Side-chain substitutions in a minibinder against a cupin domain

Our target was the (S)-ureidoglycine aminohydrolase cupin domain-containing protein from Pseudomonadota.

Target sequence: MKTRIWSGASSAPPLPIAETNASKNEDQTMTITAFGKYTAPKSTPITADLDGWKPVAGTPSMKTWIENKTADGKFLTGFWEAMPGTYHVTYKADELIHLFEGKVTLTEDGTGKTAQFSAGDSFQIDAGFVGTWKTEERIRKIFAIRIA

Starting minibinder, 72 residues: QKTDEAKEILRDIAKKLADKGIKYSPSEVLDLLKKDPSAIYNFFKGTDFSPTSLMFYTDEELEEAVRELESQ

The two are predicted to dock like this:
């Protein structure tokens, strides 16, 4: 009989008390994880800027939903949103991206080479990229990150 | 060592929480990161301390860092 405390954890209050049982992993009985629609992610997003991302122009911000992380921790997948503005970024892992919405200009340090992507585009950024991520229109994307 | 950085960040999380009266061991910090990462990462948003690099460590690396911290 599973009368288990399930927390459909809502948005982030300050750090919860240690006895909180807000784990969603208790229901992982299949090898398939459904993310649902990118327009209404149900998990609480990480609203802090990710490591390697530093604001350099405007007032950029981001939200990250890690919808799945494999048991070995080497593969992270989920949704991401960014508001207009520019980050300097350092990529330490490979990231596959599909844009549902928005527009981004990437500029590589040193070479000055640029690439621009918009809604419907897919692209991959390899570990070692150092440059700027300019969000020109609010981005909503799915991502997959592979950690070596 | 790659785990040295993770170990330092985990220690710093535990210390900063203790400064606010919340006593978590490094093992308890890691458990919370696995169950609800936003609770840790958002707690430090807007401060000069950012633990978000921890999401890019493997579970094995984080577990080793915790073992090292708790063996001291």
């Amino acid at each position: 009989m599973k009368t288990r405390i399930w927390s459909g954890a809502s948005s982030a209050p300050p750090l919860p008390i240690a006895e909180t049982n807000a784990s969603k992993n208790e229901d992982q009985t299949m090898t398939i994880t459904a993310f649902g629609k990118y327009t209404a992610p149900k998990s609480t997003p990480i609203t802090a800027d990710l490591d390697g991302w530093k604001p350099v122009a405007g007032t950029p911000s981001m939200k990250t939903w890690i919808e799945n992380k494999t048991a070995d921790g080497k593969f992270l997948t989920g949704f991401w949103e960014a508001m207009p503005g520019t980050y300097h970024v350092t990529y330490k892992a490979d990231e596959l991206i599909h844009l549902f919405e928005g527009k981004v200009t990437l500029t590589e340090d040193g070479t000055g080479k640029t690439a621009q992507f918009s809604a419907g585009d897919s692209f991959q950024i390899d570990a070692g990229f150092v440059g700027t991520w300019k969000t020109e229109e609010r981005i909503r994307k799915i991502f997959a990150i592979r950690i070596a | 060592q790659k785990t040295d950085e993770a170990k330092e960040i985990l220690r710093d999380i535990a210390k900063k929480l203790a400064d606010k009266g919340i006593k978590y061991s490094p093992s308890e910090v890691l458990d919370l990161l696995k169950k609800d990462p936003s609770a840790i990462y958002n707690f430090f948003k807007g401060t000069d301390f950012s633990p978000t690099s921890l999401m890019f460590y493997t579970d094995e690396e984080l577990e080793e860092a915790v073992r090292e911290l708790e063996s001291q």

Nothing here was measured: every structure and every outcome is a computed prediction.

Mutant 1 changed the binder's Tyr24 to Leu and Ser38 to Ala. Tyr24 had hydrogen-bonded to the target backbone at Pro16 and Ala18, while Ser38 lay against Thr44 and Ile46. The complex was predicted to be more stable, making this the best design so far. Leu24 made no lasting contact, so those hydrogen bonds seemed dispensable. Ala38 kept both neighbours, perhaps suiting their methyl groups better than a hydroxyl had.

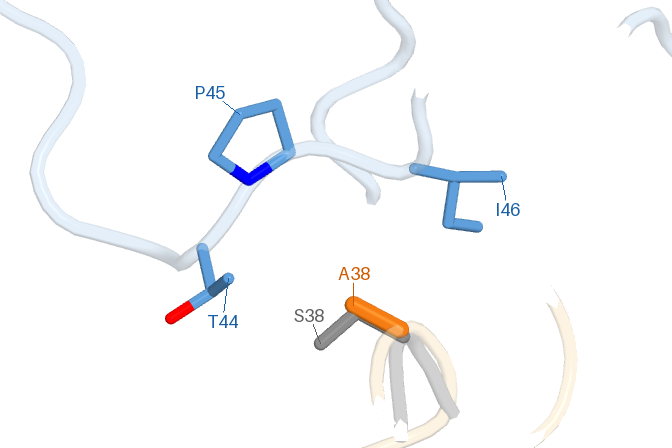
Ser38 to Ala beside Thr44 and Ile46, with the old side chain gray, the new one orange and target residues blue. Throughout, dashed lines are the polar contacts of just the one model drawn; the discussion ignores those that don't recur across predictions.

Mutant 2 changed Ser50 to Thr and Thr58 to Phe. These loop residues had grazed the target's Asp49 and rested on its Lys74, respectively. Against the best design so far, this was a weaker predicted binder. Thr50 lost touch, while Phe58 reached Lys74, Ile147 and Ala148. The ring's extra contacts evidently did not rescue the pair.

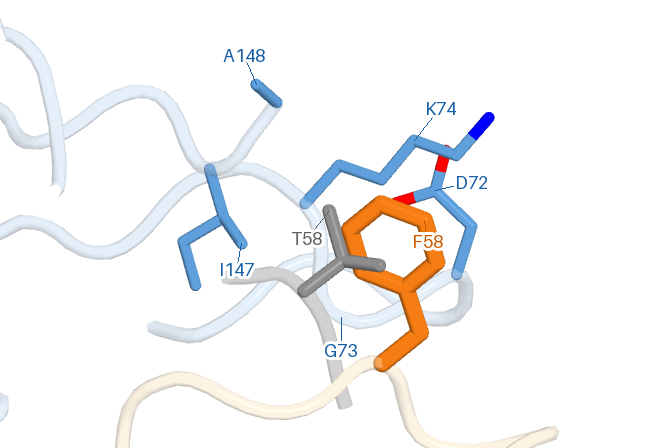
Thr58 to Phe near the target's Lys74, Ile147 and Ala148.

Mutant 3 changed Ala38 to Phe and Asn42 to Leu, both in helix 3. Ala38 had touched the target's Thr44 and Ile46; Asn42 had touched Ile46 and hydrogen-bonded to Pro45 and Thr47. Much weaker binding was expected, and no reliable placement emerged. Leucine cannot make the amide's hydrogen bonds, and phenylalanine may have crowded a tight spot.

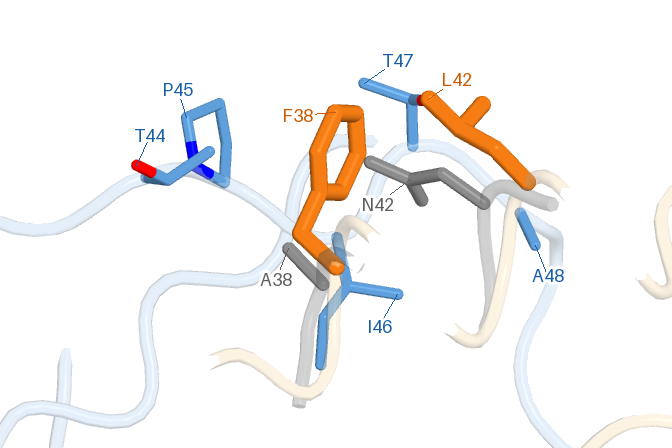
Asn42 to Leu and Ala38 to Phe, laid onto the earlier pose beside target residues Thr44 to Ala48.

Mutant 4 changed Tyr41 to Ser and Asp59 to Glu. Tyr41 had covered the target's Ile46, and Asp59 had formed a salt bridge with its Lys69. With these substitutions, predicted affinity fell. The binder shifted, and Glu59 met Asp72 instead of Lys69. Ser41 still touched Ile46, but probably covered it less well than a ring.

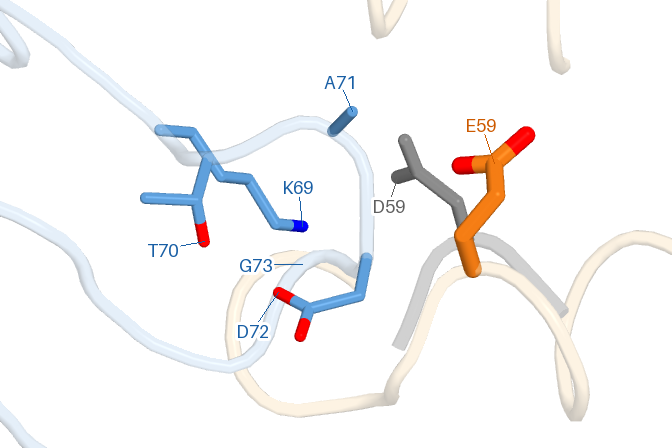
Asp59 to Glu beside the target's Lys69 and Asp72.

Mutant 5 changed Thr52 to Arg and Asp59 to Arg. Thr52, in helix 4, had touched the target's Leu50 and hydrogen-bonded to the Asp51 backbone; Asp59 had paired with Lys69. In the model, this mutant bound far worse. The binder moved, with Arg52 meeting Ala48 and Asp49, and Arg59 meeting Ala71 and Asp72. Neither formed a salt bridge, so their length may have disturbed the fit for little return.

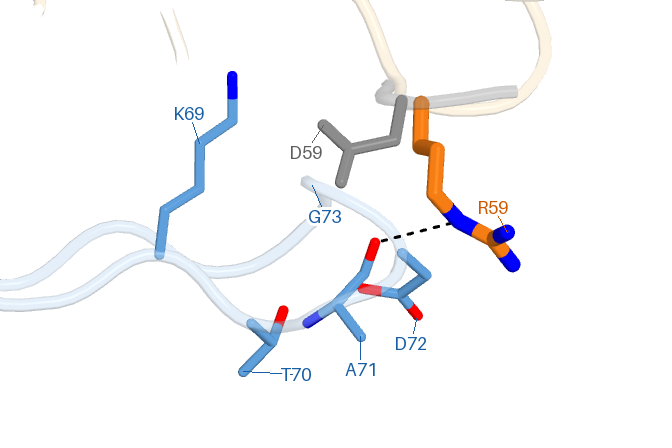
Asp59 to Arg near the target's Lys69, Ala71 and Asp72.

Mutant 6 changed Thr52 to Asp, Met55 to Asp and Thr58 to Val. On the target, Thr52 had contacted Leu50 and Asp51, Met55 Leu50 and Ile66, and Thr58 Lys74. Computed affinity was severely compromised, and the binder could not be placed with confidence. Two carboxylates would likely be unwelcome on a hydrophobic patch flanked by the target's Asp49 and Asp51.

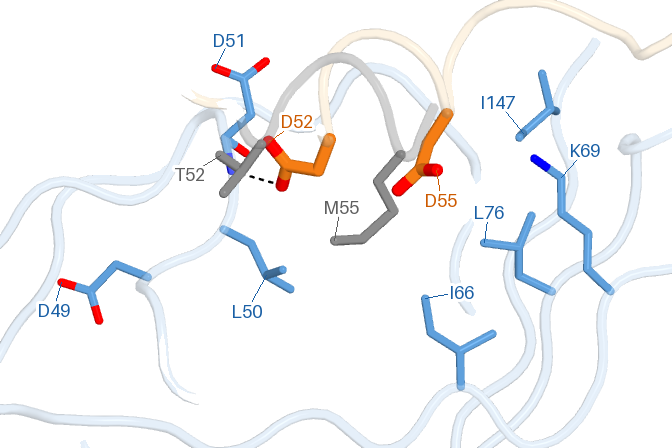
Met55 to Asp and Thr52 to Asp near the target's Asp49, Leu50, Asp51 and Ile66.

Mutant 7 changed Lys45 to Leu and Thr58 to Ser. Lys45 had lain along the target's Thr47 and Ala48, hydrogen-bonding to the Thr47 backbone, and Thr58 had touched Lys74. The modelled complex was less stable. The binder shifted and Ser58 met Asp72 instead. Leu45 kept both neighbours but lost the hydrogen bond, which may have mattered.

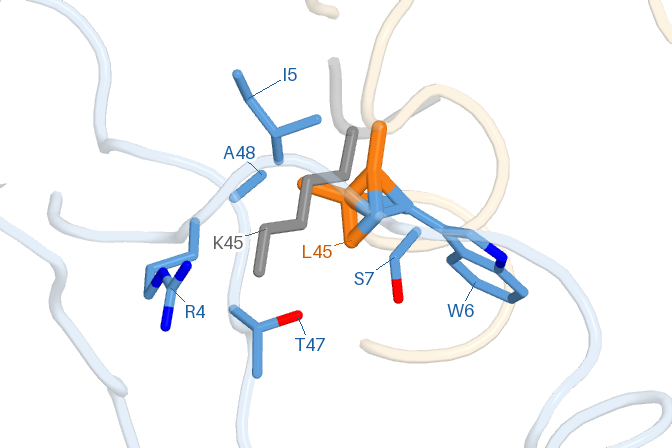
Lys45 to Leu with the target's Thr47 and Ala48, the old binder laid onto the new pose.

Mutant 8 changed Tyr41 to Thr and Phe56 to Tyr. The original rings had rested on the target's Ile46 and on its Ile145 and Ile147, respectively. This was a much weaker predicted binder than the best design so far. Thr41 only brushed Ile46 and Ala48, and Tyr56 kept just Ile147. Poorer hydrophobic cover at either site could explain it.

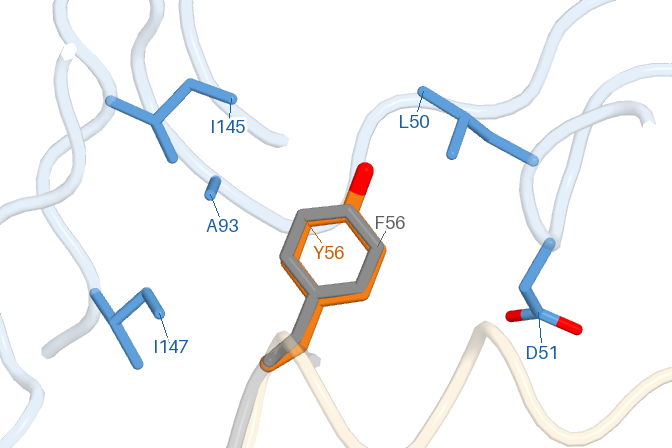
Phe56 to Tyr near the target's Ile145 and Ile147.

Mutant 9 changed Tyr41 to Pro, Phe56 to Leu and Tyr57 to Lys. The first two had covered the target's Ile46, Ile145 and Ile147, while the Tyr57 backbone hydrogen-bonded to Lys69. Binding was expected to be far weaker. The binder shifted, keeping all those partners except Ile145. Proline may have strained helix 3, and this again removed Tyr41, though never on its own.

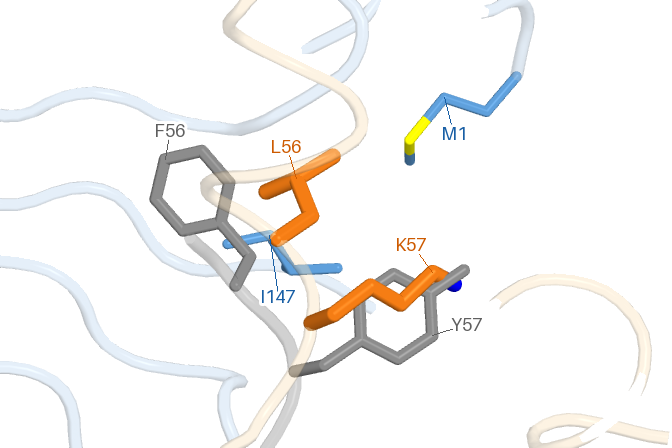
Phe56 to Leu and Tyr57 to Lys with the target's Met1 and Ile147, the old binder laid onto the new pose.

Mutant 10 changed Ser50 to Asn and Met55 to Leu. Ser50 had only skimmed the target's Asp49, while Met55 lay on Leu50 and Ile66. Predicted affinity rose, and this became the best design so far. Asn50 hydrogen-bonded to the Asp49 backbone. Leu55 touched Ile46 and Ile66, and its backbone bonded to Lys69. The amide's reach or leucine's less flexible hydrophobic shape could each have helped.

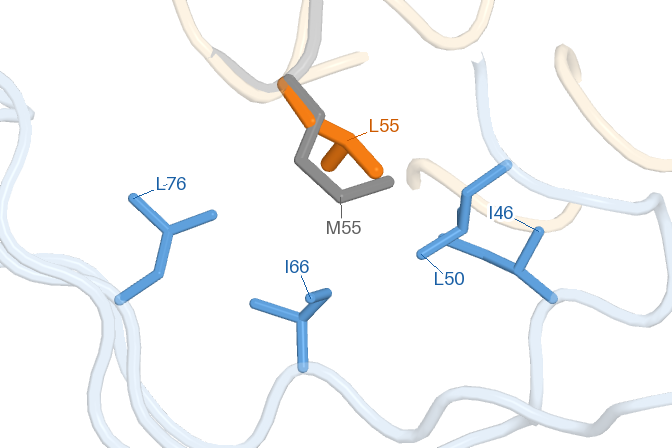
Met55 to Leu among the target's Ile46, Leu50 and Ile66, the old binder laid onto the new pose.

Mutant 11 changed Ala39 to Pro, Ser53 to Gly and Asp59 to Thr. Ala39 had no stable partner and Ser53 touched the target's Asp51. Asp59, now without its salt bridge, lay against Asp72 with a backbone-to-backbone hydrogen bond. The model suggested better binding, so all three were carried forward. Pro39 reached the target's Pro16, Gly53 scarcely met Asp51, and the binder's Phe56 gained Leu76. Thr59 added hydrogen bonds to the backbone of Ala71, Asp72 and Gly73; a short, neutral hydroxyl plausibly suited that acidic loop.

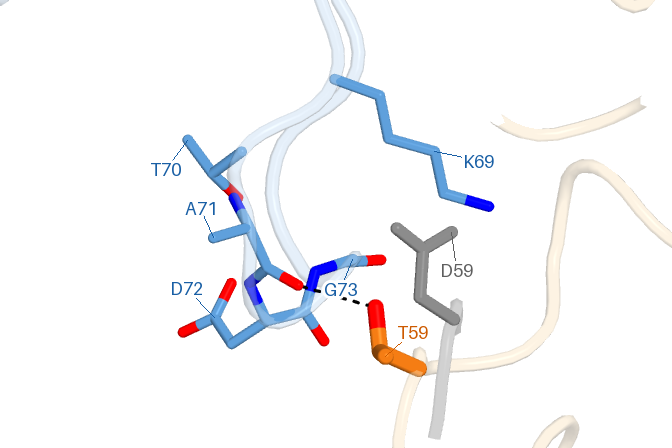
Asp59 to Thr beside the target's Ala71, Asp72 and Gly73.

Mutant 12 changed Lys35 to Arg and Lys45 to Arg. Lys35 had no regular contact, while Lys45 touched the target's Thr47 and Ala48 and bonded to the Thr47 backbone. Computed affinity was essentially conserved, and the substitutions were not kept. Arg35 stayed clear of the target and Arg45 reproduced lysine's contacts, suggesting either long hydrogen-bond donor would serve.

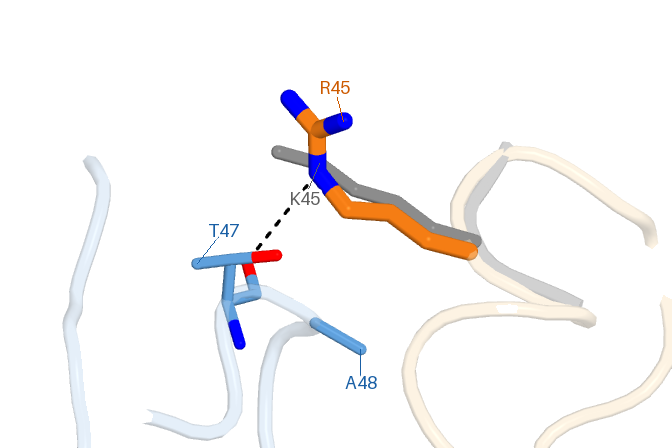
Lys45 to Arg beside the target's Thr47 and Ala48.

Mutant 13 changed Leu17 to Ile and Phe56 to Met. Leu17 had no persistent contact, and Phe56 rested on the target's Leu76. The complex was predicted to be about as stable as before, so the best design so far stood. Ile17 found no partner and Met56 met Ile147, suggesting that this hydrophobic patch did not demand a ring.

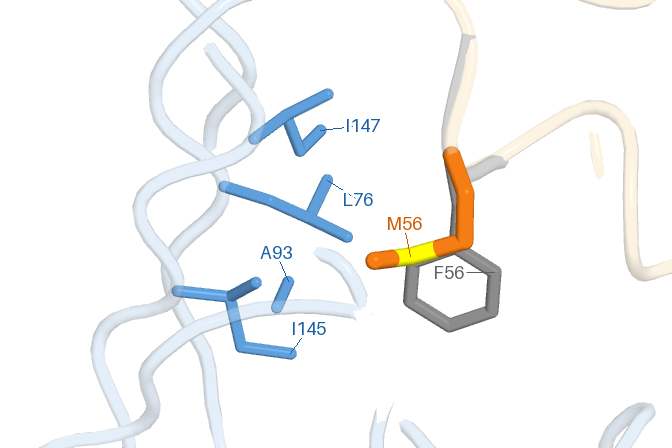
Phe56 to Met near the target's Leu76 and Ile147.

Mutant 14 changed Ile22 to Met, Leu32 to Phe and Ile40 to Met. Only Ile22 had reached the target, just brushing Leu15. This was a roughly equivalent predicted binder and was set aside. None of the new residues held a contact, probably explaining the indifference. The binder's Pro39 lost the target's Pro16 without evident cost.

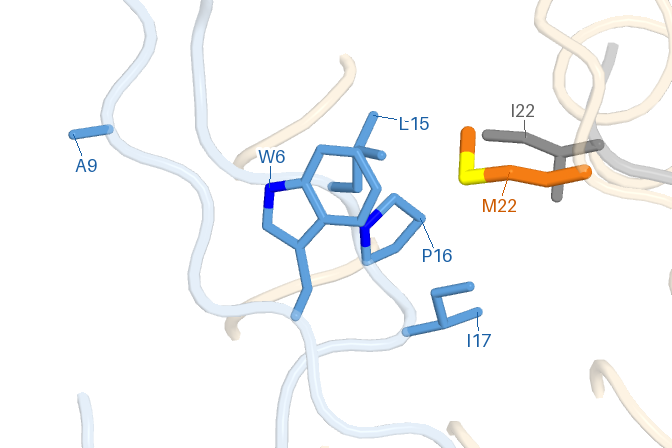
Ile22 to Met near the target's Leu15 and Pro16.

Mutant 15 changed Ile40 to Phe, Lys45 to Tyr and Thr58 to His. Ile40 had no settled partner, Lys45 had bonded to the target's Thr47, and Thr58 had touched Lys74. Binding was expected to be weaker. The binder shifted, Phe40 met Trp6, and His58 added hydrogen bonds to the backbone of Ile147 and Ala148. Tyr45, like leucine before it, kept its packing but lost the Thr47 bond, a possible culprit.

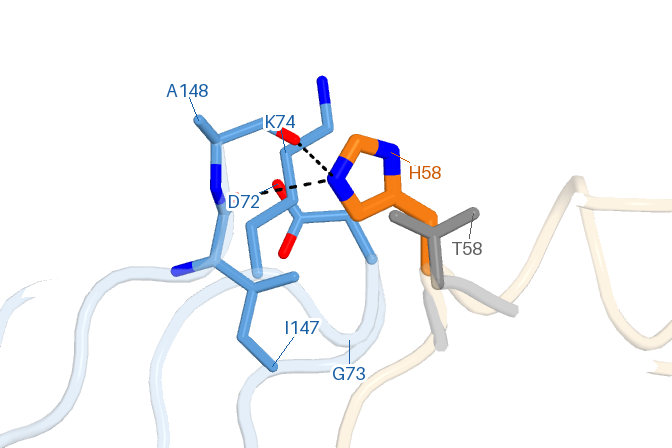
Thr58 to His near the target's Lys74, Ile147 and Ala148.

Mutant 16 changed Pro39 to Ile, Thr52 to Phe and Thr58 to Asn. Their target partners had been Pro16, Leu50 with Asp51, and Lys74, respectively. Modelled affinity fell. Ile39 lost contact, Asn58 added a bond to the Ala148 backbone, and Phe52 spread over Ile46, Ala48, Asp49, Leu50 and Thr64. That broader packing perhaps failed to replace threonine's hydrogen bond to Asp51.

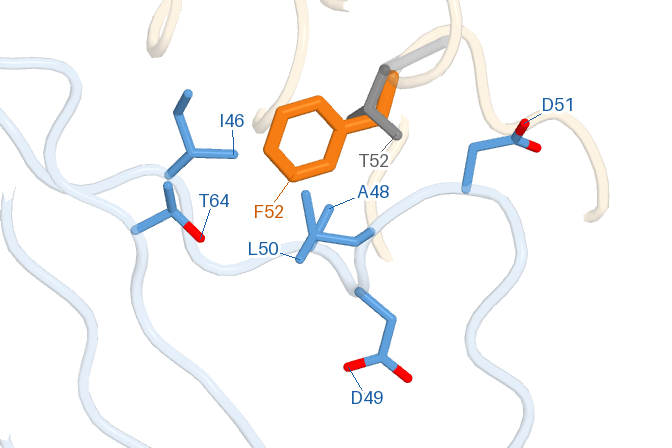
Thr52 to Phe among the target's Ile46, Leu50, Asp51 and Thr64.

Mutant 17 changed Leu24 to Lys, Leu32 to Val and Phe56 to Ile. Only Phe56 had held a target contact, at Leu76. The model suggested much the same binding, and these were not adopted. Ile56 met Lys92 and Ile147, apparently another acceptable hydrophobic fit, while Lys24 and Val32 stayed unengaged. The binder's Glu5 approached the like-charged target Asp51 with no clear net penalty.

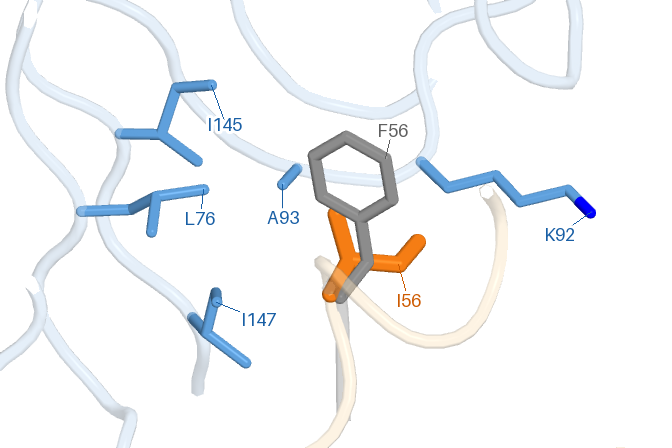
Phe56 to Ile near the target's Leu76, Lys92 and Ile147.

The best design overall was mutant 11, combining Leu24, Ala38, Pro39, Asn50, Gly53, Leu55 and Thr59. It was predicted to bind far better than the start, with a confidently modelled interface.

Final sequence: QKTDEAKEILRDIAKKLADKGIKLSPSEVLDLLKKDPAPIYNFFKGTDFNPTGLLFYTTEELEEAVRELESQ

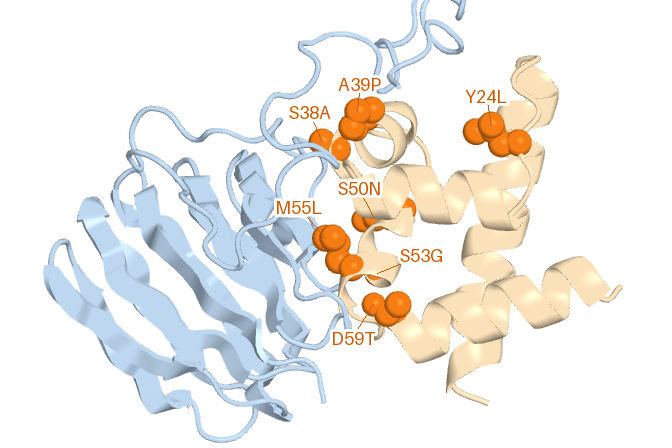
The final complex, with the target pale blue, the binder pale orange and side chains that differ from the start as orange spheres.

So what did this target want? Substitutions always came in groups, so individual preferences remain inferences. Along the target's loop from Thr44 to Asp51, the predictions favored a small Ala38 and an aromatic Tyr41 against Ile46, with hydrogen bonds from Asn42, Lys or Arg45, Asn50 and Thr52. Over the target's hydrophobic strand residues, they favored Leu55 on Ile66 and a nonpolar residue at 56, where Phe, Met and Ile all served. Near the target's Lys69 to Lys74, they favored Tyr57, bonding through its backbone, and threonines at 58 and 59.

The predictions argued against bulk at binder position 38, charge at 52 or 55, long charged side chains at 59, and giving up the hydrogen bonds at 42 or 45. Every mutant replacing Tyr41, Thr52 or Thr58 fared worse, even when it gained contacts. Above all, the predictions favored compact polar groups meeting the target's loop backbone, with nonpolar side chains covering its isoleucines and leucines.